# Fitting a nanobody to a CopG family protein

A helix that mixes charged and oily side chains is an awkward surface to bind. A partner has to cover the nonpolar patches while giving nearby charges something in exchange for the water they lose. The target here, a bacterial ribbon-helix-helix protein of the CopG family, posed this problem.

Target sequence: MAPTSTMTIRLPVDILNRLAELARSTDRSKSYLATKAIEEYVVAQEWQIKAIEEAIREAEAPGAVFHDHADVVARMRRKIAAKKE

Starting nanobody: QVQLVESGGGSVQAGGSLRLSCAASGQTRDVSAFGWFRQAPGKEREGVAALGTILGSTYYADSVKGRFTVSLDNAKNTVYLQMNSLKPEDTALYYCAAVGTPLGPPGSPSSYDYWGQGTQVTVSA

The predicted pose of the binder on its target:
Amino acid sequence: MAPTSTMTIRLPVDILNRLAELARSTDRSKSYLATKAIEEYVVAQEWQIKAIEEAIREAEAPGAVFHDHADVVARMRRKIAAKKE
Amino acid sequence: QVQLVESGGGSVQAGGSLRLSCAASGQTRDVSAFGWFRQAPGKEREGVAALGTILGSTYYADSVKGRFTVSLDNAKNTVYLQMNSLKPEDTALYYCAAVGTPLGPPGSPSSYDYWGQGTQVTVSA
Repeated sequence: MAPTSTMTIRLPVDILNRLAELARSTDRSKSYLATKAIEEYVVAQEWQIKAIEEAIREAEAPGAVFHDHADVVARMRRKIAAKKE
Repeated sequence: QVQLVESGGGSVQAGGSLRLSCAASGQTRDVSAFGWFRQAPGKEREGVAALGTILGSTYYADSVKGRFTVSLDNAKNTVYLQMNSLKPEDTALYYCAAVGTPLGPPGSPSSYDYWGQGTQVTVSA
């Protein structure tokens, strides 16, 4: 079993009430739904970042060399922002 | 406790389209992600597409982006892979996979617990 720990979050009341309704409609707890949503969000974001980093590397000439991680991260952030707009 | 049955495979000419289906049964409420994989003769099984069931997040391998679309029909517990602009390189045995807690990479076979038997897709030049 994977280890677990607790996190406490504060939500707008309207959002919490809508989560409670979804929990009832799907016969799950609010905690279950929140946990699954956070899990999916994290995995999806990590893979999007990796995919963009690889695309940047492939699009640049083989002779191009980055001096450090900060340059790569900055380029990735610009590409991600452009796609989401 | 989840059974997956793929269908919709077949032969098609390059440039054509096919839609694969994956019917899920059993404890499907516990599934949080589905994946599509393929394996060509002499090659390792590779991830093609994946779908998260909670947020609808999608993953596509670079080789299929813009051509393939994964989707889920919750009412039928059926996952689809719409494959357009097919190429001979897409020829492979296509597998559906599922997992309850998708904490690993979406394109990795080790991230999934349940597998179908596969459906053959053959794309002729």

Every structure and binding outcome here came from computation, with nothing measured. Numbering runs sequentially along each chain and follows no antibody scheme.

All three of the nanobody's binding loops initially reached the target. CDR1 met the loop around target R28, CDR2 surrounded target E40, and CDR3 touched target K36, E39 and W47. In each round, a script made substitutions in the running best nanobody.

## Round 1: G to D at position 52, T to H at 53

Predicted affinity fell sharply. Both original CDR2 residues had grazed target E40, and the variant could not be placed reliably. Aspartate may have repelled that glutamate, or the larger side chains may have crowded the loop.

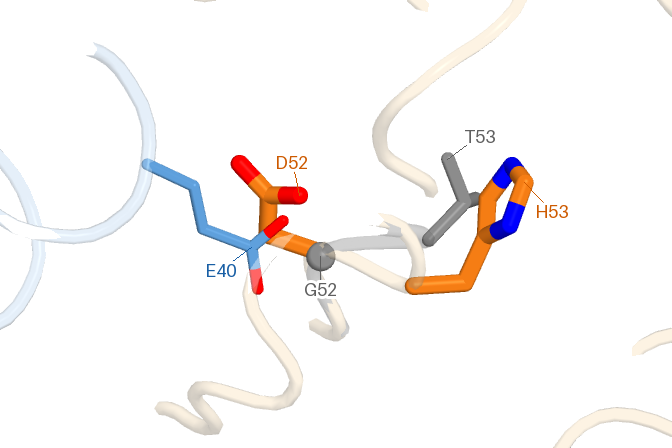
G to D at 52 and T to H at 53 are overlaid on the earlier pose near target E40, with old side chains gray, new ones orange and target residues blue. Throughout, dashed lines are the polar contacts of just the one model drawn; the text goes by what most predictions agree on, which may be fewer bonds.

## Round 2: R to Y at position 29, T to R at 101

This pair brought a predicted loss. Binder R29 had hydrogen-bonded to the backbone of target T26 and D27, while binder T101 only brushed target K36 and E39. Tyrosine may have been unable to replace those bonds, though the new geometry was uncertain.

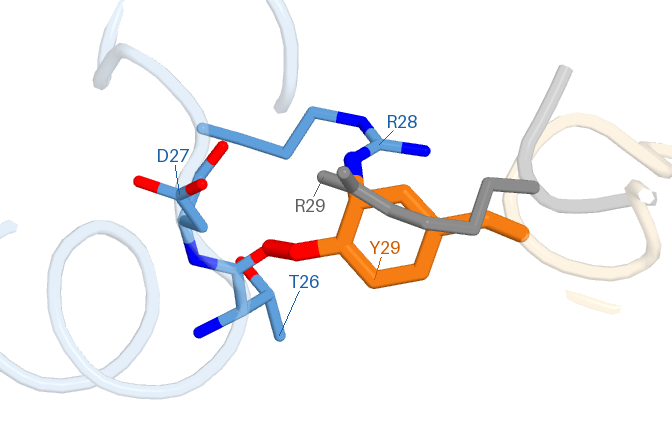
R to Y at 29 is shown with target T26, D27 and R28.

## Round 3: L to N at position 55, L to Q at 103

The predicted loss was large. Binder L55 had rested against target A37, E40 and Y41, and binder L103 against target E39. No dependable pose emerged, but polar amides would plausibly cover these surfaces less well than leucines.

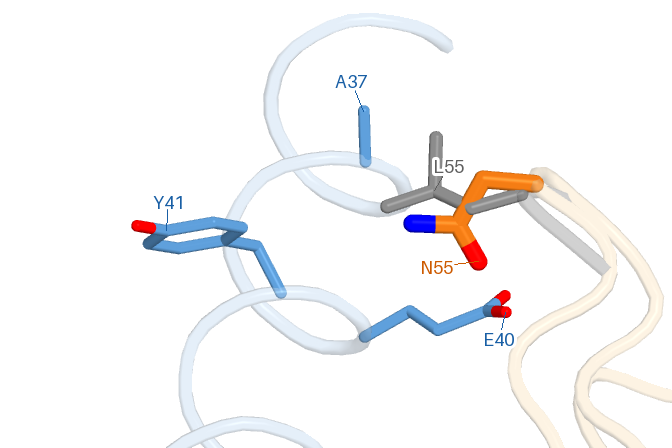
L to N at 55 is overlaid on the earlier pose near target A37, E40 and Y41.

## Round 4: R to H at position 29, P to G at 105

Predicted affinity fell, leaving the binding mode unclear. The substitutions removed the arginine that bonded to the target's loop and a proline lying against target W47. Glycine may also have loosened CDR3.

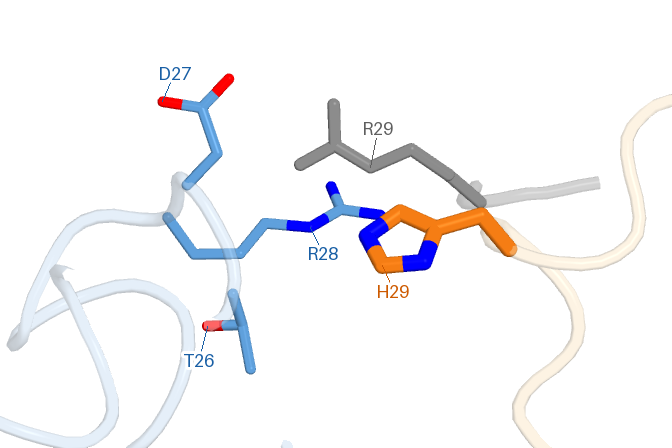
R to H at 29 appears beside target T26, D27 and R28.

## Round 5: I to L at position 54, G to E at 100

Together these were predicted to be harmful. Binder I54 had nestled against target K36 and A37, and the backbone of binder G100 had bonded to that same lysine. Without a trustworthy pose, the contacts could not explain the loss.

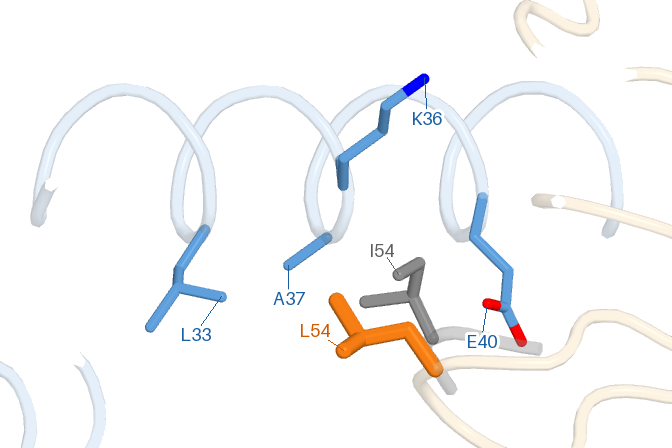
I to L at 54 is shown among target L33, K36, A37 and E40.

## Round 6: R to H at position 29

Alone, this substitution lowered predicted affinity. The pose was uncertain, but histidine probably lacked arginine's reach to the backbone of target T26 and D27, a hold the starting design seemed to need.

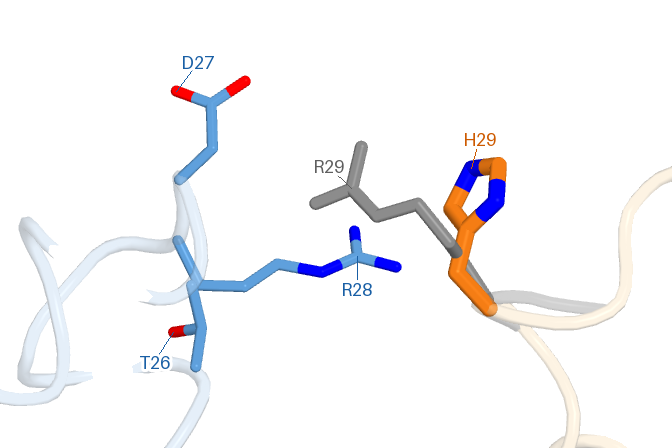
R to H at 29 is overlaid on the earlier pose near target T26, D27 and R28.

## Round 7: R to S at position 29, I to P at 54, L to I at 55, S to Y at 57

Predicted affinity dropped steeply, and no clear arrangement emerged. Binder residues 54, 55 and 57 had all made backbone hydrogen bonds to target E40, with S57 adding one from its hydroxyl. Proline lacks a backbone NH and tyrosine is much bulkier than serine, so that network may have broken.

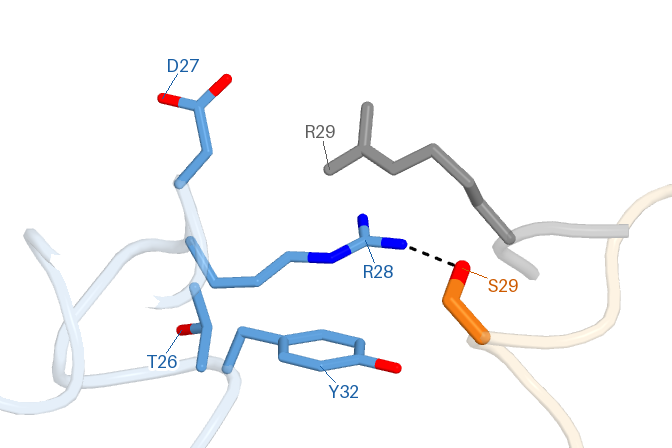
R to S at 29 appears with target T26, D27, R28 and Y32.

## Round 8: G to L at position 107

This gave a large predicted gain and became the running best. The CDR3 glycine had made no lasting contact, whereas leucine lay against target W47. Elsewhere, binder Y59 gained packing against target V43 and A44, and binder P106 against target V43.

Tryptophan's broad ring suits a nonpolar neighbor. Covering it probably helped the surrounding binder residues settle onto the helix.

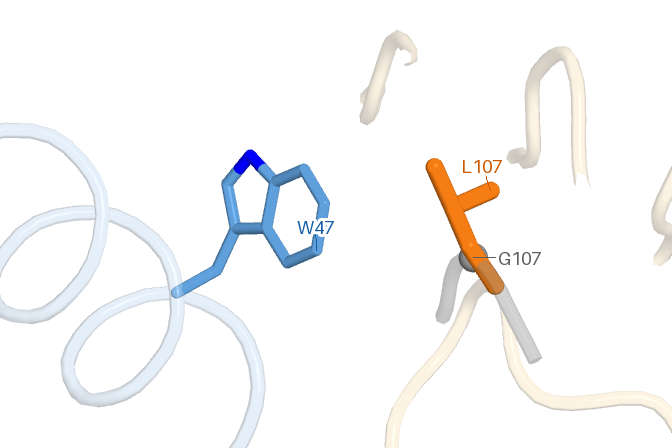
G to L at 107 is shown beside target W47.

## Round 9: Y to E at position 59

A large predicted loss followed. Binder Y59 had covered target V43, A44 and W47. The variant had no reliable placement, plausibly because a carboxylate is costly to bury against so nonpolar a patch.

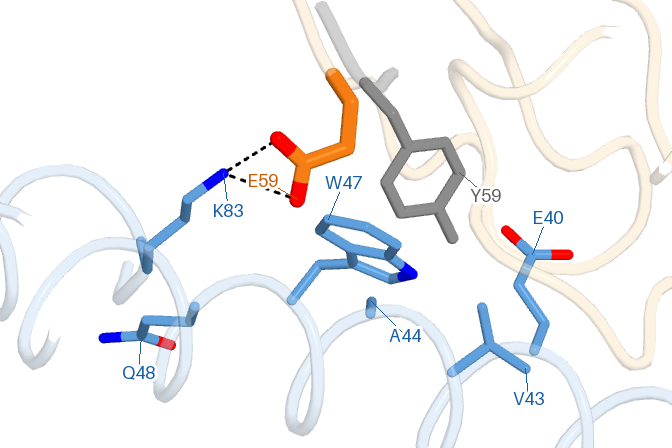
Y to E at 59 appears among target E40, V43, A44, W47, Q48 and K83.

## Round 10: I to A at position 54, L to F at 55, G to S at 100, P to I at 106

The combination was predicted to be very harmful. It altered residues touching the target helix from K36 to W47. Alanine may have left a gap, or phenylalanine overfilled a space, but the uncertain structure singled out no cause.

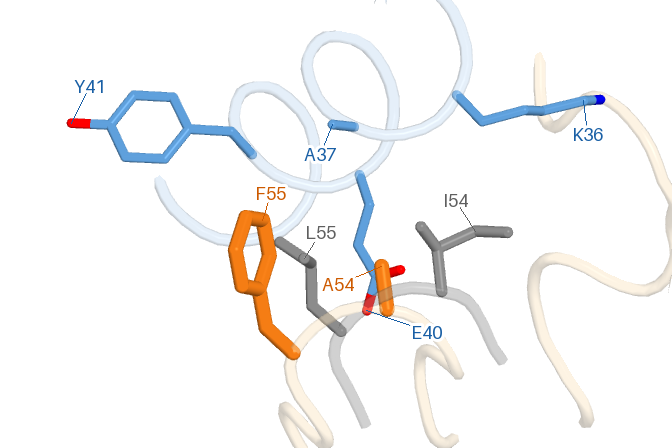
L to F at 55 and I to A at 54 are shown with target K36, A37, E40 and Y41.

## Round 11: R to Y at position 29, G to S at 52, I to M at 54, G to A at 56

Predicted affinity fell a long way, with no convincing pose. Binder G52 had skimmed target E40, and the backbones of binder I54 and G56 had bonded to it. Glycine permits turns that other residues resist, so replacing two may have distorted CDR2.

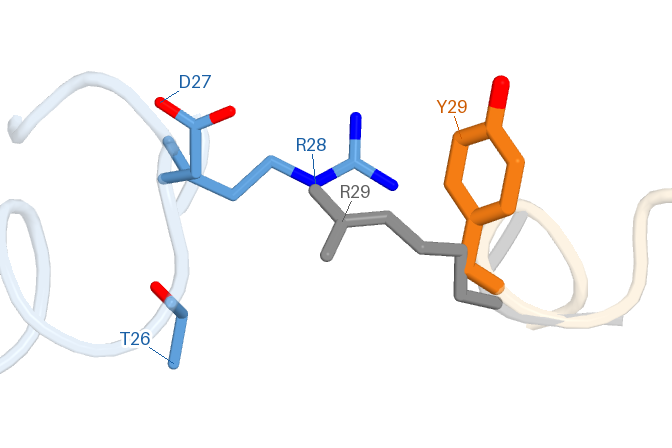
R to Y at 29 is overlaid on the earlier pose near target T26, D27 and R28.

## Round 12: G to L at position 52, G to F at 56

The predicted loss was again large. Only the two glycines near target E40 changed, strengthening the inference that at least one needed to stay small or flexible. The new contacts could not be established.

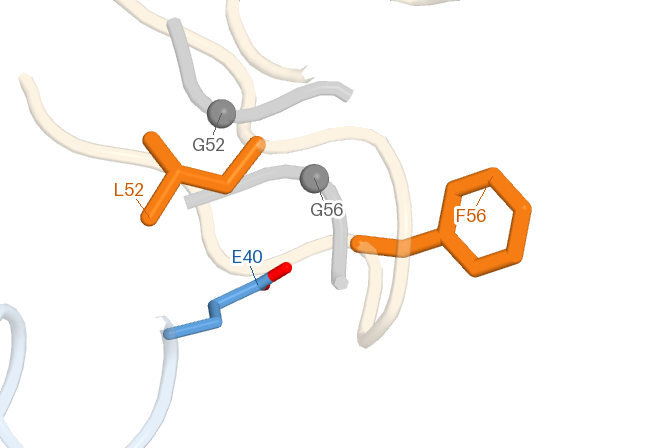
G to L at 52 and G to F at 56 appear beside target E40.

## Round 13: D to T at position 30, Y to L at 59

Predicted affinity plunged, and the placement became doubtful. Neutral threonine could not reproduce binder D30's salt bridge to target R28. Leucine, though nonpolar, may also have covered target V43, A44 and W47 less fully than tyrosine.

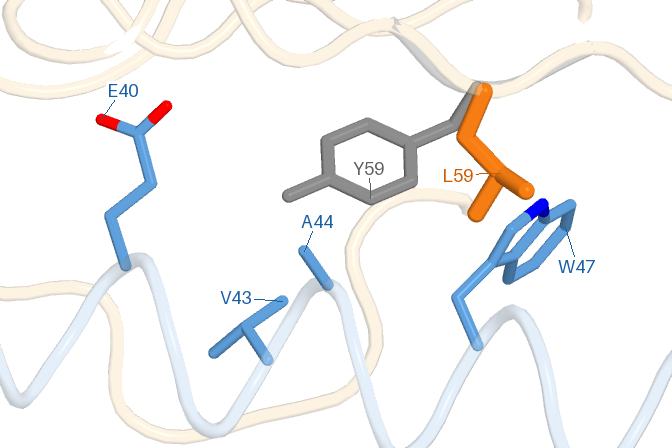
Y to L at 59 is overlaid on the earlier pose near target E40, V43, A44 and W47.

## Round 14: R to H at position 29, T to V at 53, I to L at 54, L to F at 55

These produced a heavy predicted loss and no settled pose. The CDR2 replacements were all nonpolar, hinting that shape mattered near target A37, E40 and Y41. Losing the arginine's bonds to the target loop could also have contributed.

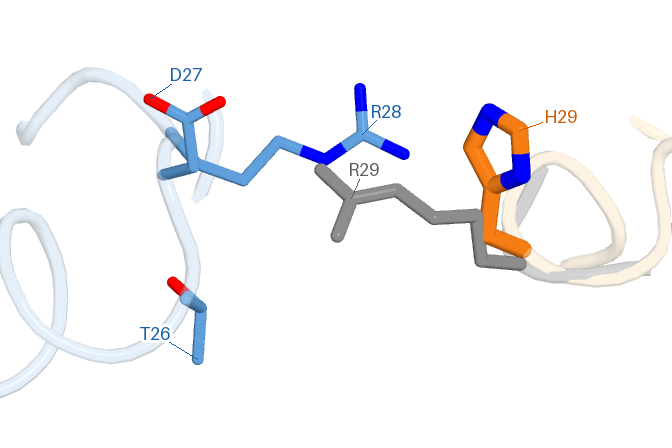
R to H at 29 is laid onto the earlier pose beside target T26, D27 and R28.

## Round 15: R to H at position 29, I to H at 54, P to A at 102, P to E at 105

Predicted affinity rose, and all four were carried forward. Binder P105 no longer had a stable contact in the running best, whereas E105 formed a salt bridge with target K50. Binder A102 packed against target E39, which proline had only brushed.

Meanwhile, binder H29 kept only a backbone bond to target R28, and binder H54 retained target K36 and E40 but lost A37. The new CDR3 contacts may have outweighed those costs, although no substitution was isolated.

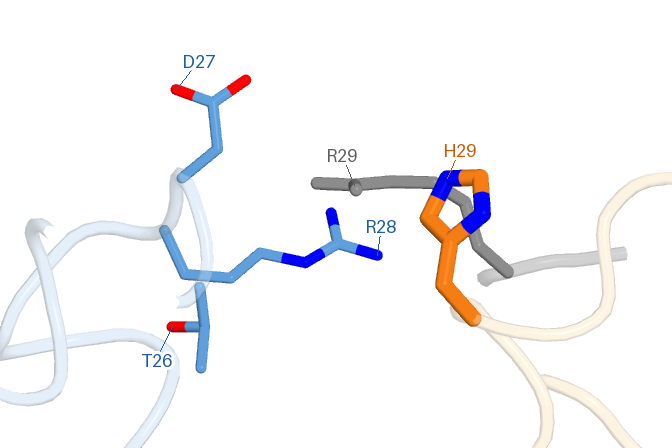
R to H at 29 is shown with target T26, D27 and R28.

## Round 16: G to Y at position 56, Y to R at 59, G to L at 104, E to Q at 105

This set was predicted to be strongly harmful. It added bulk near target E40 and V43, put a charge at the nonpolar patch, and neutralized the partner of target K50. Any of these could explain the loss, since the complex could not be modelled with confidence.

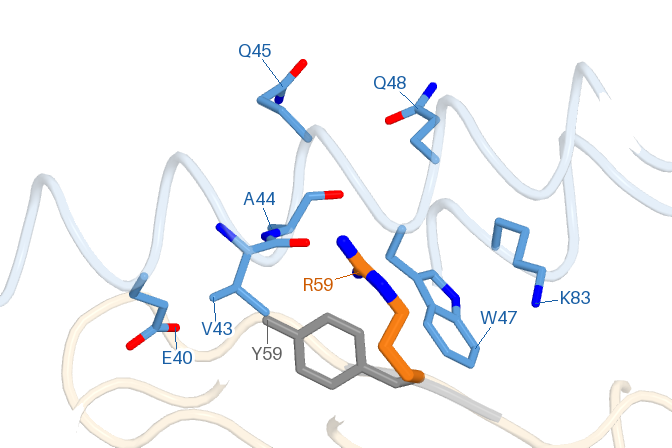
Y to R at 59 is overlaid on the earlier pose near target residues including V43, A44 and W47.

## Round 17: A to R at position 33, G to E at 100

A predicted gain made this the running best. Binder R33 grazed target V43, where alanine had no persistent contact. Binder E100 only brushed target K36, as glycine had by this stage, and binder L103 regained its packing against target E39.

These light contacts did not clearly explain the gain. E100 had been part of a losing pair in round 5, so its context may have mattered.

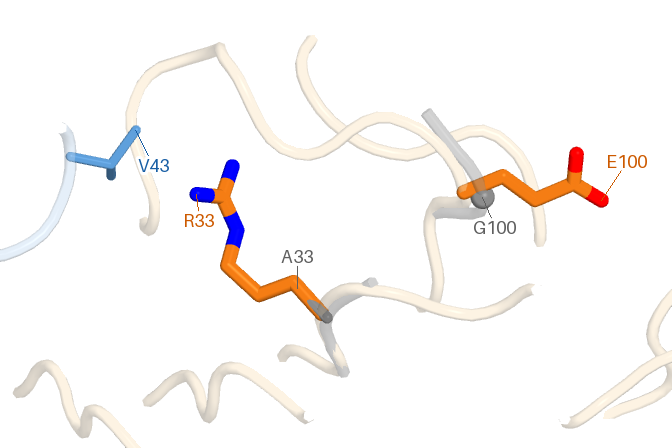
G to E at 100 and A to R at 33 appear with target V43.

## Round 18: D to S at position 30, V to I at 31, H to V at 54, E to P at 105

Predicted affinity fell. Binder S30 and P105 gave up the salt bridges to target R28 and K50, while position 31 still made no lasting contact. Binder V54 recovered packing against target A37, and binder E100 gained a backbone bond to target K36, but these apparently did not make up for the missing charge pairs.

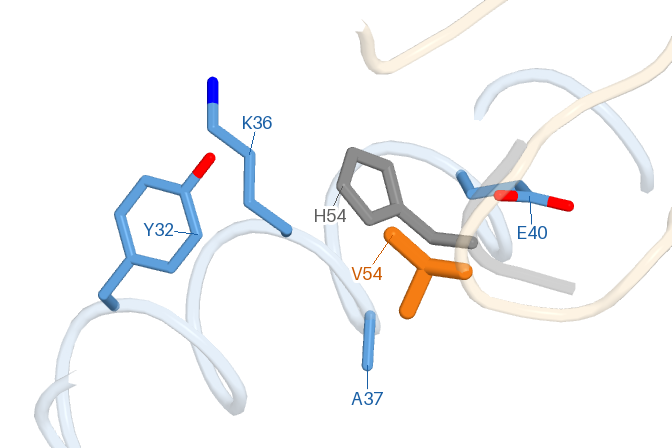
H to V at 54 is shown among target Y32, K36, A37 and E40.

## Round 19: L to R at position 55, G to F at 104

The result was a large predicted loss, without a credible pose. Despite the nearby negative charge of target E40, arginine may have fitted poorly into leucine's place against target A37 and Y41. Phenylalanine could also have crowded target V43, which the glycine had lightly touched.

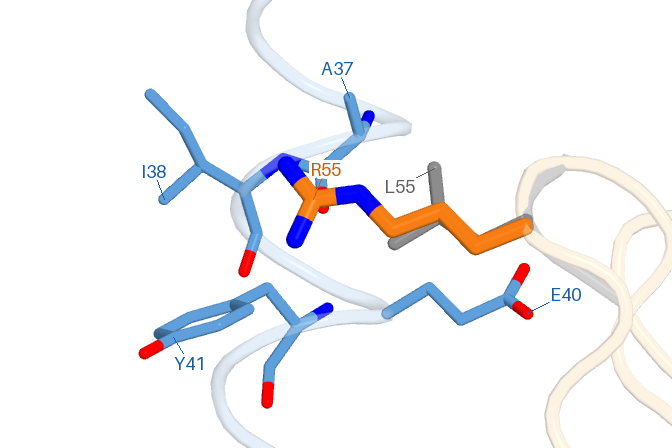
L to R at 55 is overlaid on the earlier pose near target A37, I38, E40 and Y41.

## The final design

The best design came from round 17 and combined the substitutions of rounds 8, 15 and 17: H29, R33, H54, E100, A102, E105 and L107. Its interface was confidently modelled, and its predicted gain over the start was large.

Final sequence: QVQLVESGGGSVQAGGSLRLSCAASGQTHDVSRFGWFRQAPGKEREGVAALGTHLGSTYYADSVKGRFTVSLDNAKNTVYLQMNSLKPEDTALYYCAAVETALGEPLSPSSYDYWGQGTQVTVSA

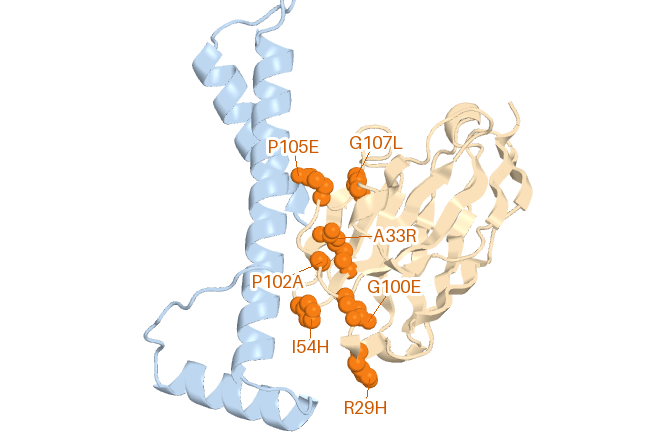
The final complex shows the target in pale blue and the binder in pale orange, with side chains that differ from the start as orange spheres.

## What this target wants from a binder

The predictions favored nonpolar cover for target V43, A44 and W47, supplied by the binder's aromatic Y59, P106 and L107. That leucine was the only substitution predicted to help on its own. Around target E40, they favored backbone hydrogen bonds from binder positions 54 to 57, with leucine at 55, a small hydroxyl at 57 and glycines at 52 and 56. Position 54 accommodated isoleucine or histidine against target K36, and binder L103 covered target E39.

At the edges, the predictions favored acidic residues at binder positions 30 and 105, facing target R28 and K50. They disfavored charge at 59, polar or bulky replacements at 55, enlarged CDR2 glycines and removal of the salt bridges, although most of those warnings came from substitutions made in combination.